# Fitting an antibody to a bacterial rhodanese domain

On the surface of this bacterial rhodanese domain-containing protein, acidic and basic side chains lie among hydrophobic ones, spread over helices, strands and loops. A binder has to cover nonpolar surface while compensating the polar groups that it deprives of water.

Target sequence: MSNVRYFIEKDTKKAHQYFSDKLVFETDCSDVYADIKSGSHDFVLVDVRAREAFSKSHAITAINIPHGEITQARMQEFNTDTLFIVYCWGPGCNGASKAAQKLSAMGYLVKEMLGGIHYWEDFERYPVNRRVDEAQK

Starting antibody Fv: VH: EVQLVQSGAEVKKPGSSVKVSCKASGGTFSYWNYSWVRQAPGQGLEWMGVIFPLEGIANYAQKFQGRVTITADESTSTAYMELSSLRSEDTAVYYCARLIPSGLSIAYWGQGTLVTVSS VL: NFMLTQPHSVSESPGKTVTISCTRSSGEDAINRYQWYQQRPGSAPTTVIYENKKRPSGVPDRFSGSIDSSSNSASLTISGLKTEDEADYYCQSADIVEYIMVFGGGTKLTVL

The predicted pose of the binder on its target:
Amino acid sequence: MSNVRYFIEKDTKKAHQYFSDKLVFETDCSDVYADIKSGSHDFVLVDVRAREAFSKSHAITAINIPHGEITQARMQEFNTDTLFIVYCWGPGCNGASKAAQKLSAMGYLVKEMLGGIHYWEDFERYPVNRRVDEAQK
Amino acid sequence: EVQLVQSGAEVKKPGSSVKVSCKASGGTFSYWNYSWVRQAPGQGLEWMGVIFPLEGIANYAQKFQGRVTITADESTSTAYMELSSLRSEDTAVYYCARLIPSGLSIAYWGQGTLVTVSS
Amino acid sequence: NFMLTQPHSVSESPGKTVTISCTRSSGEDAINRYQWYQQRPGSAPTTVIYENKKRPSGVPDRFSGSIDSSSNSASLTISGLKTEDEADYYCQSADIVEYIMVFGGGTKLTVL
Repeated sequence: MSNVRYFIEKDTKKAHQYFSDKLVFETDCSDVYADIKSGSHDFVLVDVRAREAFSKSHAITAINIPHGEITQARMQEFNTDTLFIVYCWGPGCNGASKAAQKLSAMGYLVKEMLGGIHYWEDFERYPVNRRVDEAQK
Repeated sequence: EVQLVQSGAEVKKPGSSVKVSCKASGGTFSYWNYSWVRQAPGQGLEWMGVIFPLEGIANYAQKFQGRVTITADESTSTAYMELSSLRSEDTAVYYCARLIPSGLSIAYWGQGTLVTVSS
Repeated sequence: NFMLTQPHSVSESPGKTVTISCTRSSGEDAINRYQWYQQRPGSAPTTVIYENKKRPSGVPDRFSGSIDSSSNSASLTISGLKTEDEADYYCQSADIVEYIMVFGGGTKLTVL
């Protein structure tokens, strides 16, 4: 029995809707970085990891709002038409999905950046900021 | 409404230190970053350093490294800049500034604090 | 370790348009932004443009910012010039990776 063919969704309309939603609600590191480079940076990049992780390394332009700290009081300083792009560690971390759920429930526009900081820094080698002593990186 | 209110003018002797305060109102203090910029009489703006209050980390312009200390106190919503080993050329207006969170752009300026260093 | 170069002064008549340039000496500026600050005599600076071309609330739309990545430069344009626009104007940019801010030398705008 094929592992790949097991549990195939044969209703291609359902598959079409699923992948259409992914393209609407998710973006990737290369698109985010291209917009930063082109000056089309009309979004707020949010690192939803803990402060210590953010301090060690985060994508340039990102601000830190740990997903557990996303509350209406925290977000009220942003315009309601703000587009948030949220990221966490990577595919093994659901923190960005939790953040996106909270932000959309509050009425903000949101997308998740696929791959998180691991893909941004380690695979793509895009620029990062660090808020630690300069002895390491 | 965001306001940055700095401490009053000071007259200092060479070799002493000065500590200027900047009390911020509007929004949560530690969610914003703060910078200090000075302006000697008849001169342009000169960057001194930046603080990230949430991380408790500051970064300083090379010219001031070793003489400047920038700190923040969340409980009083106040940023501080201390400049030591004062010289006459440190006579300037010292501004605090609140930065846009995602970068190093100044959103709001304090009113300035004149520090005069004279014997 | 870069510098921002501005003209020392510019002048123009009321109702006309003036452009103030700001040129970065070195380094990649694709990810760094330009800001513009207005300072009237005896006053603290105020922000008129941030993140290349955004205006703070209360800044009139006759103030606009632009960048030219091919020449490593930014410009502040003031149209419909008013006598109240007479001030010093400073550009500012950064090395956002190293957390360094740099100011231009300033430009005195005279409205005659």

All structures and binding effects here come from computation and would have to be checked in the laboratory. Residues are numbered sequentially along each chain. Each variant is compared with its parent, the best design so far.

## Light-chain I96Y

The starting antibody has no reliable modelled placement on the target, so Ile96 in CDR-L3 has no assignable contacts. Does a larger, aromatic tyrosine help?

Prediction: The variant comes out behind, and isoleucine stays. The placement remains uncertain, so contacts cannot explain the loss.

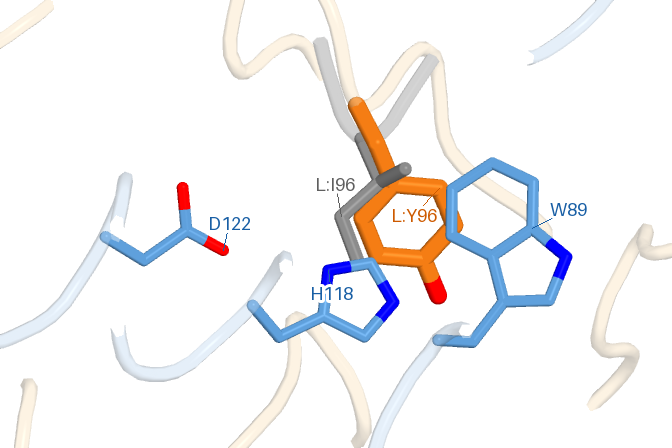
Light-chain I96Y, with the old binder overlaid on the new pose, the old side chain in gray, the new in orange, and target Trp89, His118 and Asp122 in blue. Dashes in these pictures mark polar contacts in a single prediction; only those that persist from model to model count as bonds in the text.

## Heavy-chain W32Y

The partners of Trp32 in CDR-H1 are likewise unknown. What happens when its indole becomes a smaller phenol ring?

Prediction: Computed binding is stronger, and W32Y is carried forward. The complex now has a credible arrangement, in which Tyr32 rests against target Glu77 and hydrogen-bonds to it. A hydroxyl is a good donor for a carboxylate, which may help anchor this loop.

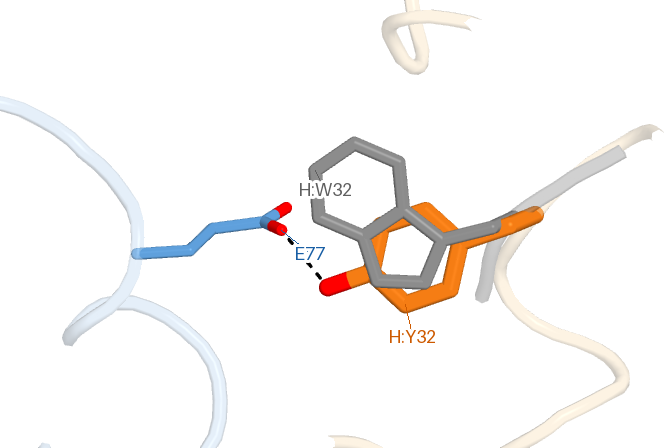
Heavy-chain W32Y beside target Glu77.

## Light-chain Y99R

Tyr99 in CDR-L3 lies against target Asn129 and Arg131, with a hydrogen bond to the latter. Can a flexible, positively charged arginine take its place?

Prediction: The substitution is computed to be unfavorable, and the parent keeps tyrosine. The variant has no dependable pose. Bringing a positive charge near target Arg131 might be costly in this parent, but no contacts establish that.

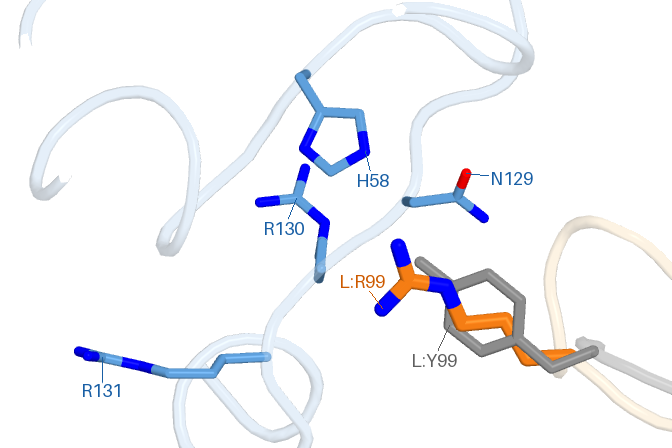
Light-chain Y99R with target His58, Asn129, Arg130 and Arg131.

## Light-chain I31L

Ile31 in CDR-L1 sits against a hydrophobic patch formed by target Ile36 and Ile60. Does its isomer leucine serve equally well?

Prediction: There is a large predicted loss, so Ile31 stays. The antibody can no longer be placed with confidence. Leucine branches one carbon farther from the backbone, which suggests that shape matters here beyond hydrophobicity.

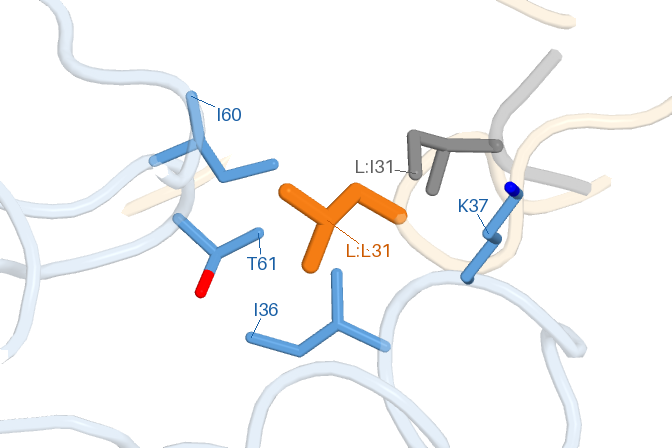
Light-chain I31L, overlaid on the parent's pose, with target Ile36, Lys37, Ile60 and Thr61.

## Light-chain Y99I

Tyr99 offers target Asn129 and Arg131 both a ring to lean on and a polar tip. How does a purely hydrocarbon side chain fare there?

Prediction: Modelled binding is far weaker, and the parent is unchanged. No trustworthy pose emerges. Isoleucine is short, branched and incapable of side-chain hydrogen bonds, probably a poor match for these polar neighbors.

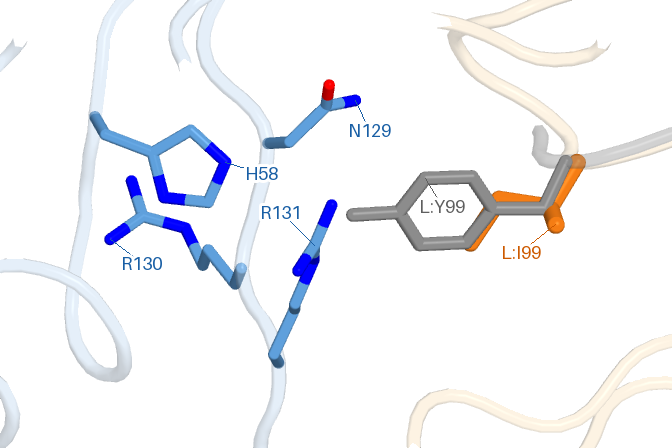
Light-chain Y99I, overlaid on the parent's pose, with target His58, Asn129, Arg130 and Arg131.

## Light-chain R33I

Arg33 in CDR-L1 hydrogen-bonds to target His41. What follows from trading that bond and a positive charge for a compact nonpolar group?

Prediction: Computed affinity rises sharply, and R33I joins the parent. Ile33 packs against target His41. Light-chain Asn32 gains hydrogen bonding to the backbone of target Lys37, and light-chain Lys54 settles against target Asp42, although light-chain Ile31 loses contact with target Ile36. Removing the long, charged side chain may let the neighboring residues seat more closely.

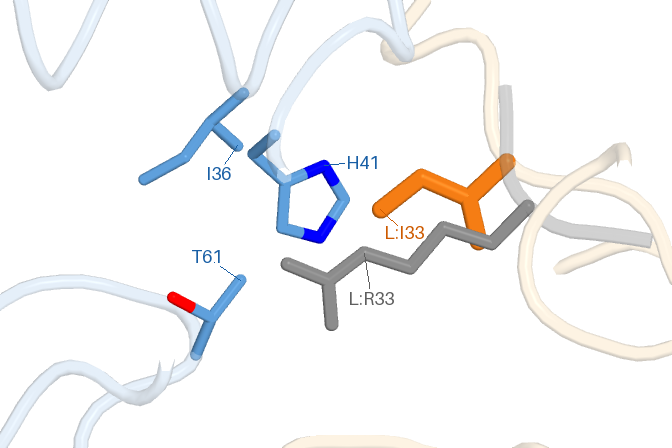
Light-chain R33I among target Ile36, His41 and Thr61.

## Light-chain K54H

Lys54 in CDR-L2 touches target Asp42 and forms a salt bridge with it. Does a shorter, mostly neutral histidine alter the balance?

Prediction: Computed binding is about the same, and lysine is retained. His54 hydrogen-bonds to target Asp42, while light-chain Lys53 takes over the salt bridge. The backbone of light-chain Ala30 also gains a hydrogen bond to target Lys37. These replacements plausibly offset what is lost.

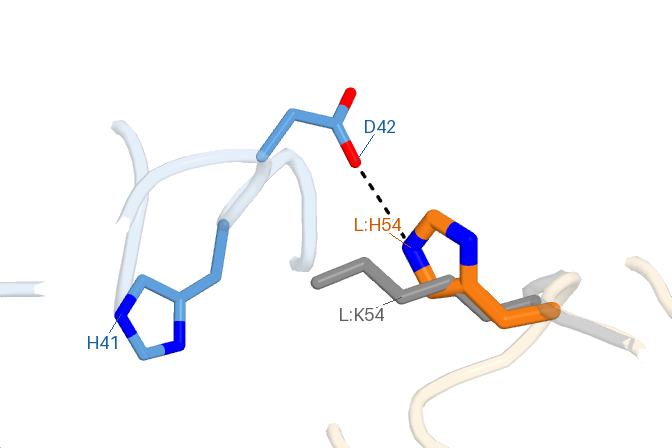
Light-chain K54H next to target His41 and Asp42.

## Heavy-chain Y31H

Tyr31 in CDR-H1 leans on target Arg74, a helix residue. Does the size of its ring matter?

Prediction: The variant is roughly level with the parent, which keeps tyrosine. His31 also lies against target Arg74, so either flat ring seems adequate. Elsewhere, light-chain Lys54 loses its packing with target Asp42.

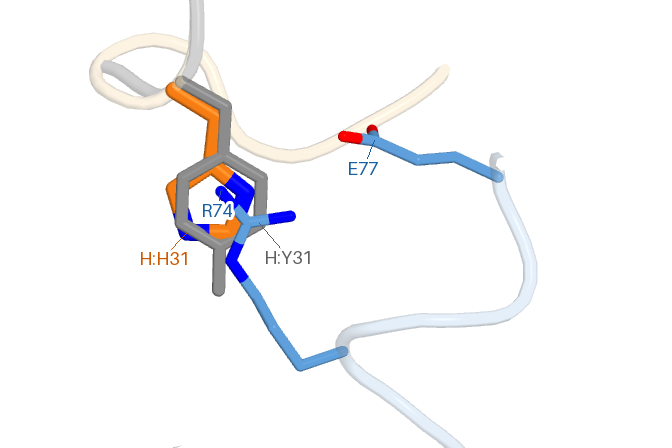
Heavy-chain Y31H with target Arg74 and Glu77.

## Light-chain Y99Q

In the present parent, Tyr99 still contacts target Asn129 and hydrogen-bonds to target Arg131. What does glutamine, polar but without a ring, do here?

Prediction: Modelled affinity hardly moves, and the substitution is not adopted. Gln99 keeps the contact with target Asn129 and hydrogen-bonds to the backbone of target Arg130. Light-chain Val97 gains contact with target Pro127, while light-chain Lys54 stops packing against target Asp42. The ring appears dispensable in this parent when a polar group finds another partner.

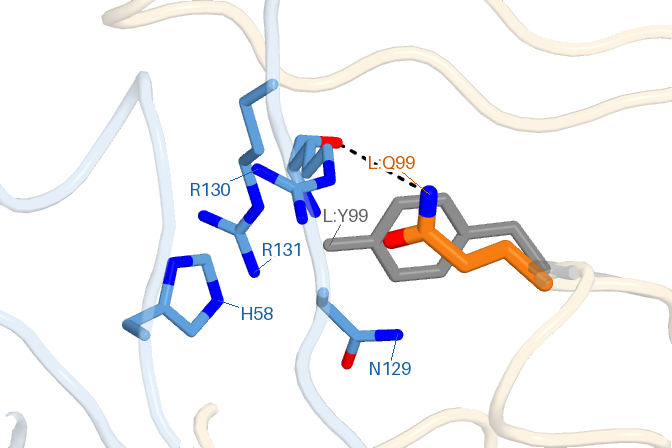
Light-chain Y99Q near target His58, Asn129, Arg130 and Arg131.

## Light-chain Y99R with R33I in place

Tyr99 has the same target partners as before, Asn129 and Arg131, but the parent now carries light-chain Ile33. How does arginine fare in this setting?

Prediction: This time it brings a predicted gain, and Y99R is carried forward. Arg99 hydrogen-bonds to target His58 and rests against target Asn129. Heavy-chain Phe52 and Glu55 leave target Arg131, giving up the Glu55 salt bridge, while heavy-chain Leu54 and Glu55 meet target Phe54. Light-chain Ile31 regains contact with target Ile36.

The parents in the two arginine variants differ only by R33I, so that substitution changes what position 99 can accept, perhaps by steadying the light chain while the heavy-chain contacts rearrange.

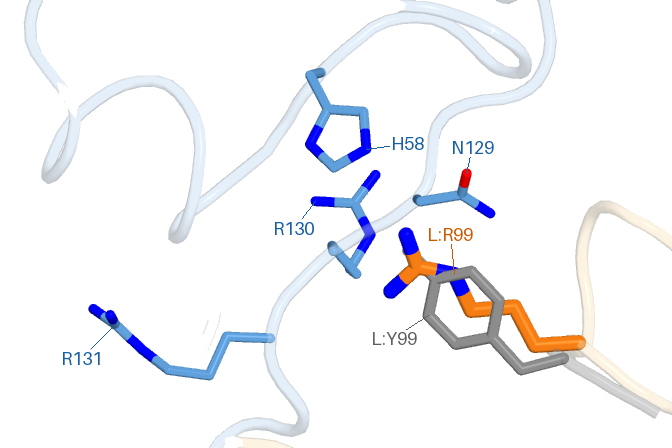
Light-chain Y99R alongside target His58, Asn129, Arg130 and Arg131.

## Heavy-chain Y31G

Tyr31 continues to lie against target Arg74. What if glycine removes the side chain and frees the backbone?

Prediction: Computed affinity falls, and Tyr31 stays. Gly31 makes no lasting contact with the target, and light-chain Arg99 loses its hydrogen bond to target His58. Together with the histidine result, this suggests that a ring supplies useful packing, though added loop flexibility could also contribute.

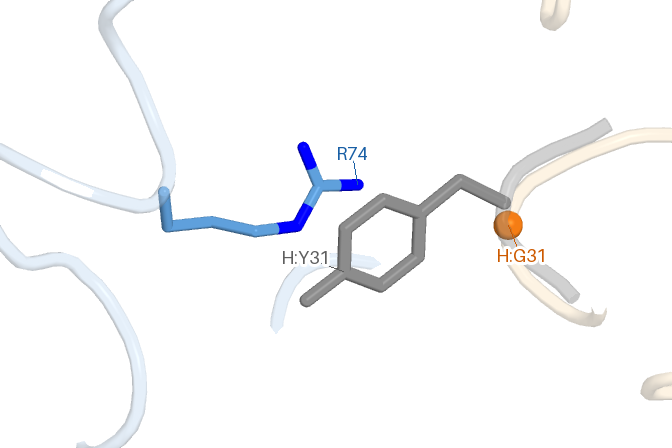
Heavy-chain Y31G beside target Arg74.

## Light-chain I33V

In this parent, Ile33 only grazes target Ile36, Gly39 and His41. Does shortening it by one carbon make a difference?

Prediction: Modelled binding is essentially unchanged, and isoleucine remains. Val33 brushes target Gly39 and His41 but no longer reaches Ile36. The earlier benefit of R33I may therefore owe more to replacing arginine with something compact than to an exact fit.

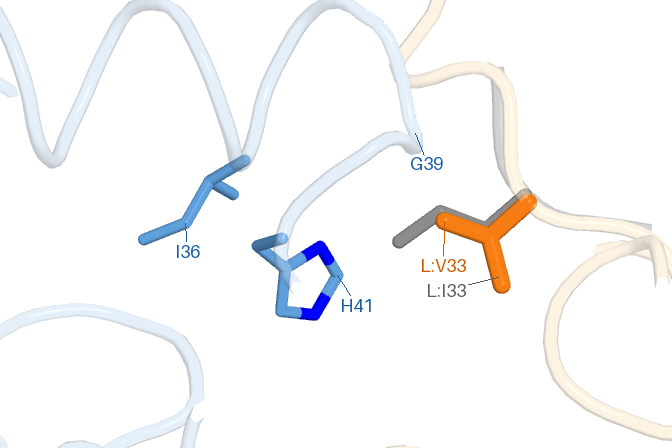
Light-chain I33V with target Ile36, Gly39 and His41.

## Heavy-chain E55Y

Glu55 in CDR-H2 lies against target Phe54. Would an aromatic side chain be a better neighbor for that ring?

Prediction: The variant comes out far behind, so glutamate is kept. With no reliable pose, the cause is uncertain. Tyrosine may be too bulky, or the negative charge may be useful near basic residues such as target Arg51.

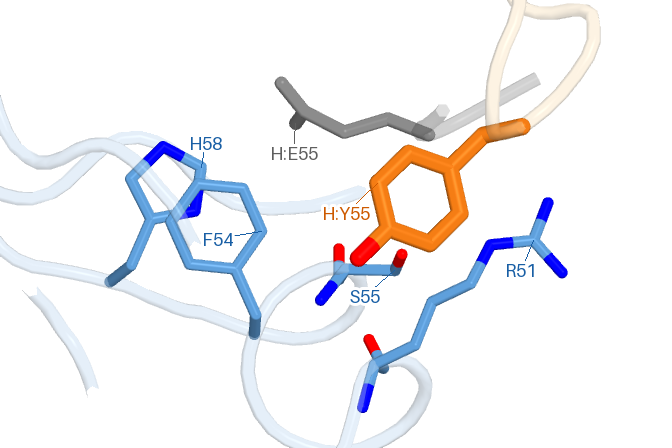
Heavy-chain E55Y, overlaid on the parent's pose, with target Arg51, Phe54, Ser55 and His58.

## Light-chain I96Y in the current parent

Ile96 now has defined contacts: its side chain touches target Ile60, and its backbone hydrogen-bonds to target Asn129. What does tyrosine do in these surroundings?

Prediction: The substitution is computed to be favorable and is kept. Tyr96 preserves those interactions and extends to target Thr61. Light-chain Ala30 and Asn32 gain hydrogen bonds to target Lys37, and Asn32 also meets target Ser38.

In exchange, light-chain Asp29 loses its salt bridge to target Lys37, light-chain Arg99 its bond to target His58, and heavy-chain Leu54 its contact with target Phe54. The ring's longer reach probably pays off only once the rest of the interface holds it in position, which would fit its loss in the starting antibody.

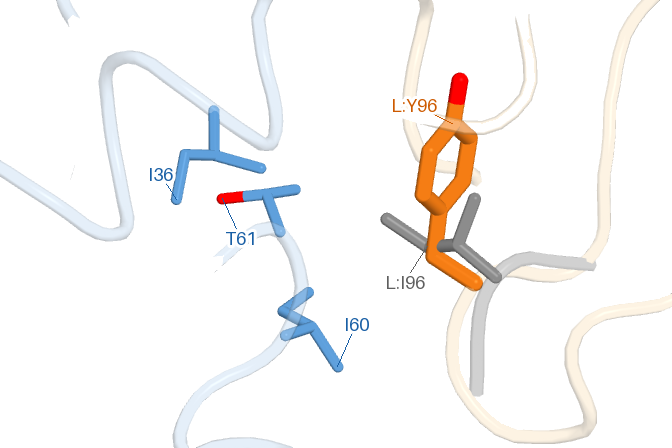
Light-chain I96Y among target Ile36, Ile60 and Thr61.

## What this target asks of a binder

The best design overall combines heavy-chain W32Y with light-chain R33I+I96Y+Y99R. Its predicted binding is far stronger than that of the start, and its interface is modelled with confidence.

Final sequence: VH: EVQLVQSGAEVKKPGSSVKVSCKASGGTFSYYNYSWVRQAPGQGLEWMGVIFPLEGIANYAQKFQGRVTITADESTSTAYMELSSLRSEDTAVYYCARLIPSGLSIAYWGQGTLVTVSS VL: NFMLTQPHSVSESPGKTVTISCTRSSGEDAINIYQWYQQRPGSAPTTVIYENKKRPSGVPDRFSGSIDSSSNSASLTISGLKTEDEADYYCQSADYVERIMVFGGGTKLTVL

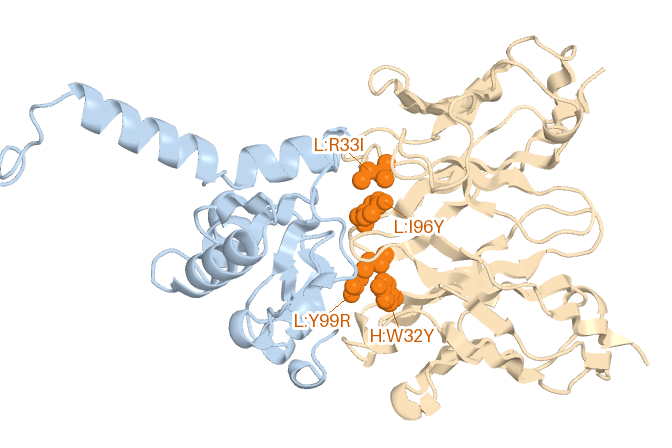
The whole final complex, with the target in pale blue, the binder in pale orange and the side chains that differ from the start as orange spheres.

On the light chain, the predictions favor isoleucine at 31, against target Ile36 and Lys37, and a compact isoleucine or valine at 33, beside target His41. Polar contacts surround them: light-chain Ala30 and Asn32 bond to target Lys37, while light-chain Glu51, Asn52 and Lys54 engage the target loop from Gly39 to Asp42. Histidine is tolerated at light-chain 54.

In CDR-L3, the backbone at 96 and 97 hydrogen-bonds to target Asn129. With the other substitutions in place, the predictions favor tyrosine at 96, over target Ile60 and Thr61, and a hydrogen-bonding side chain at 99, preferably arginine.

On the heavy chain, they favor a ring at 31 against target Arg74, tyrosine at 32 for target Glu77, and glutamate at 55 beside target Phe54.

They disfavor leucine at light-chain 31, arginine at light-chain 33, isoleucine at light-chain 99, glycine at heavy-chain 31, tryptophan at heavy-chain 32 and tyrosine at heavy-chain 55. Each preference belongs to the parent in which it is computed, since light-chain I96Y and Y99R both turn from predicted losses into predicted gains as the interface around them changes.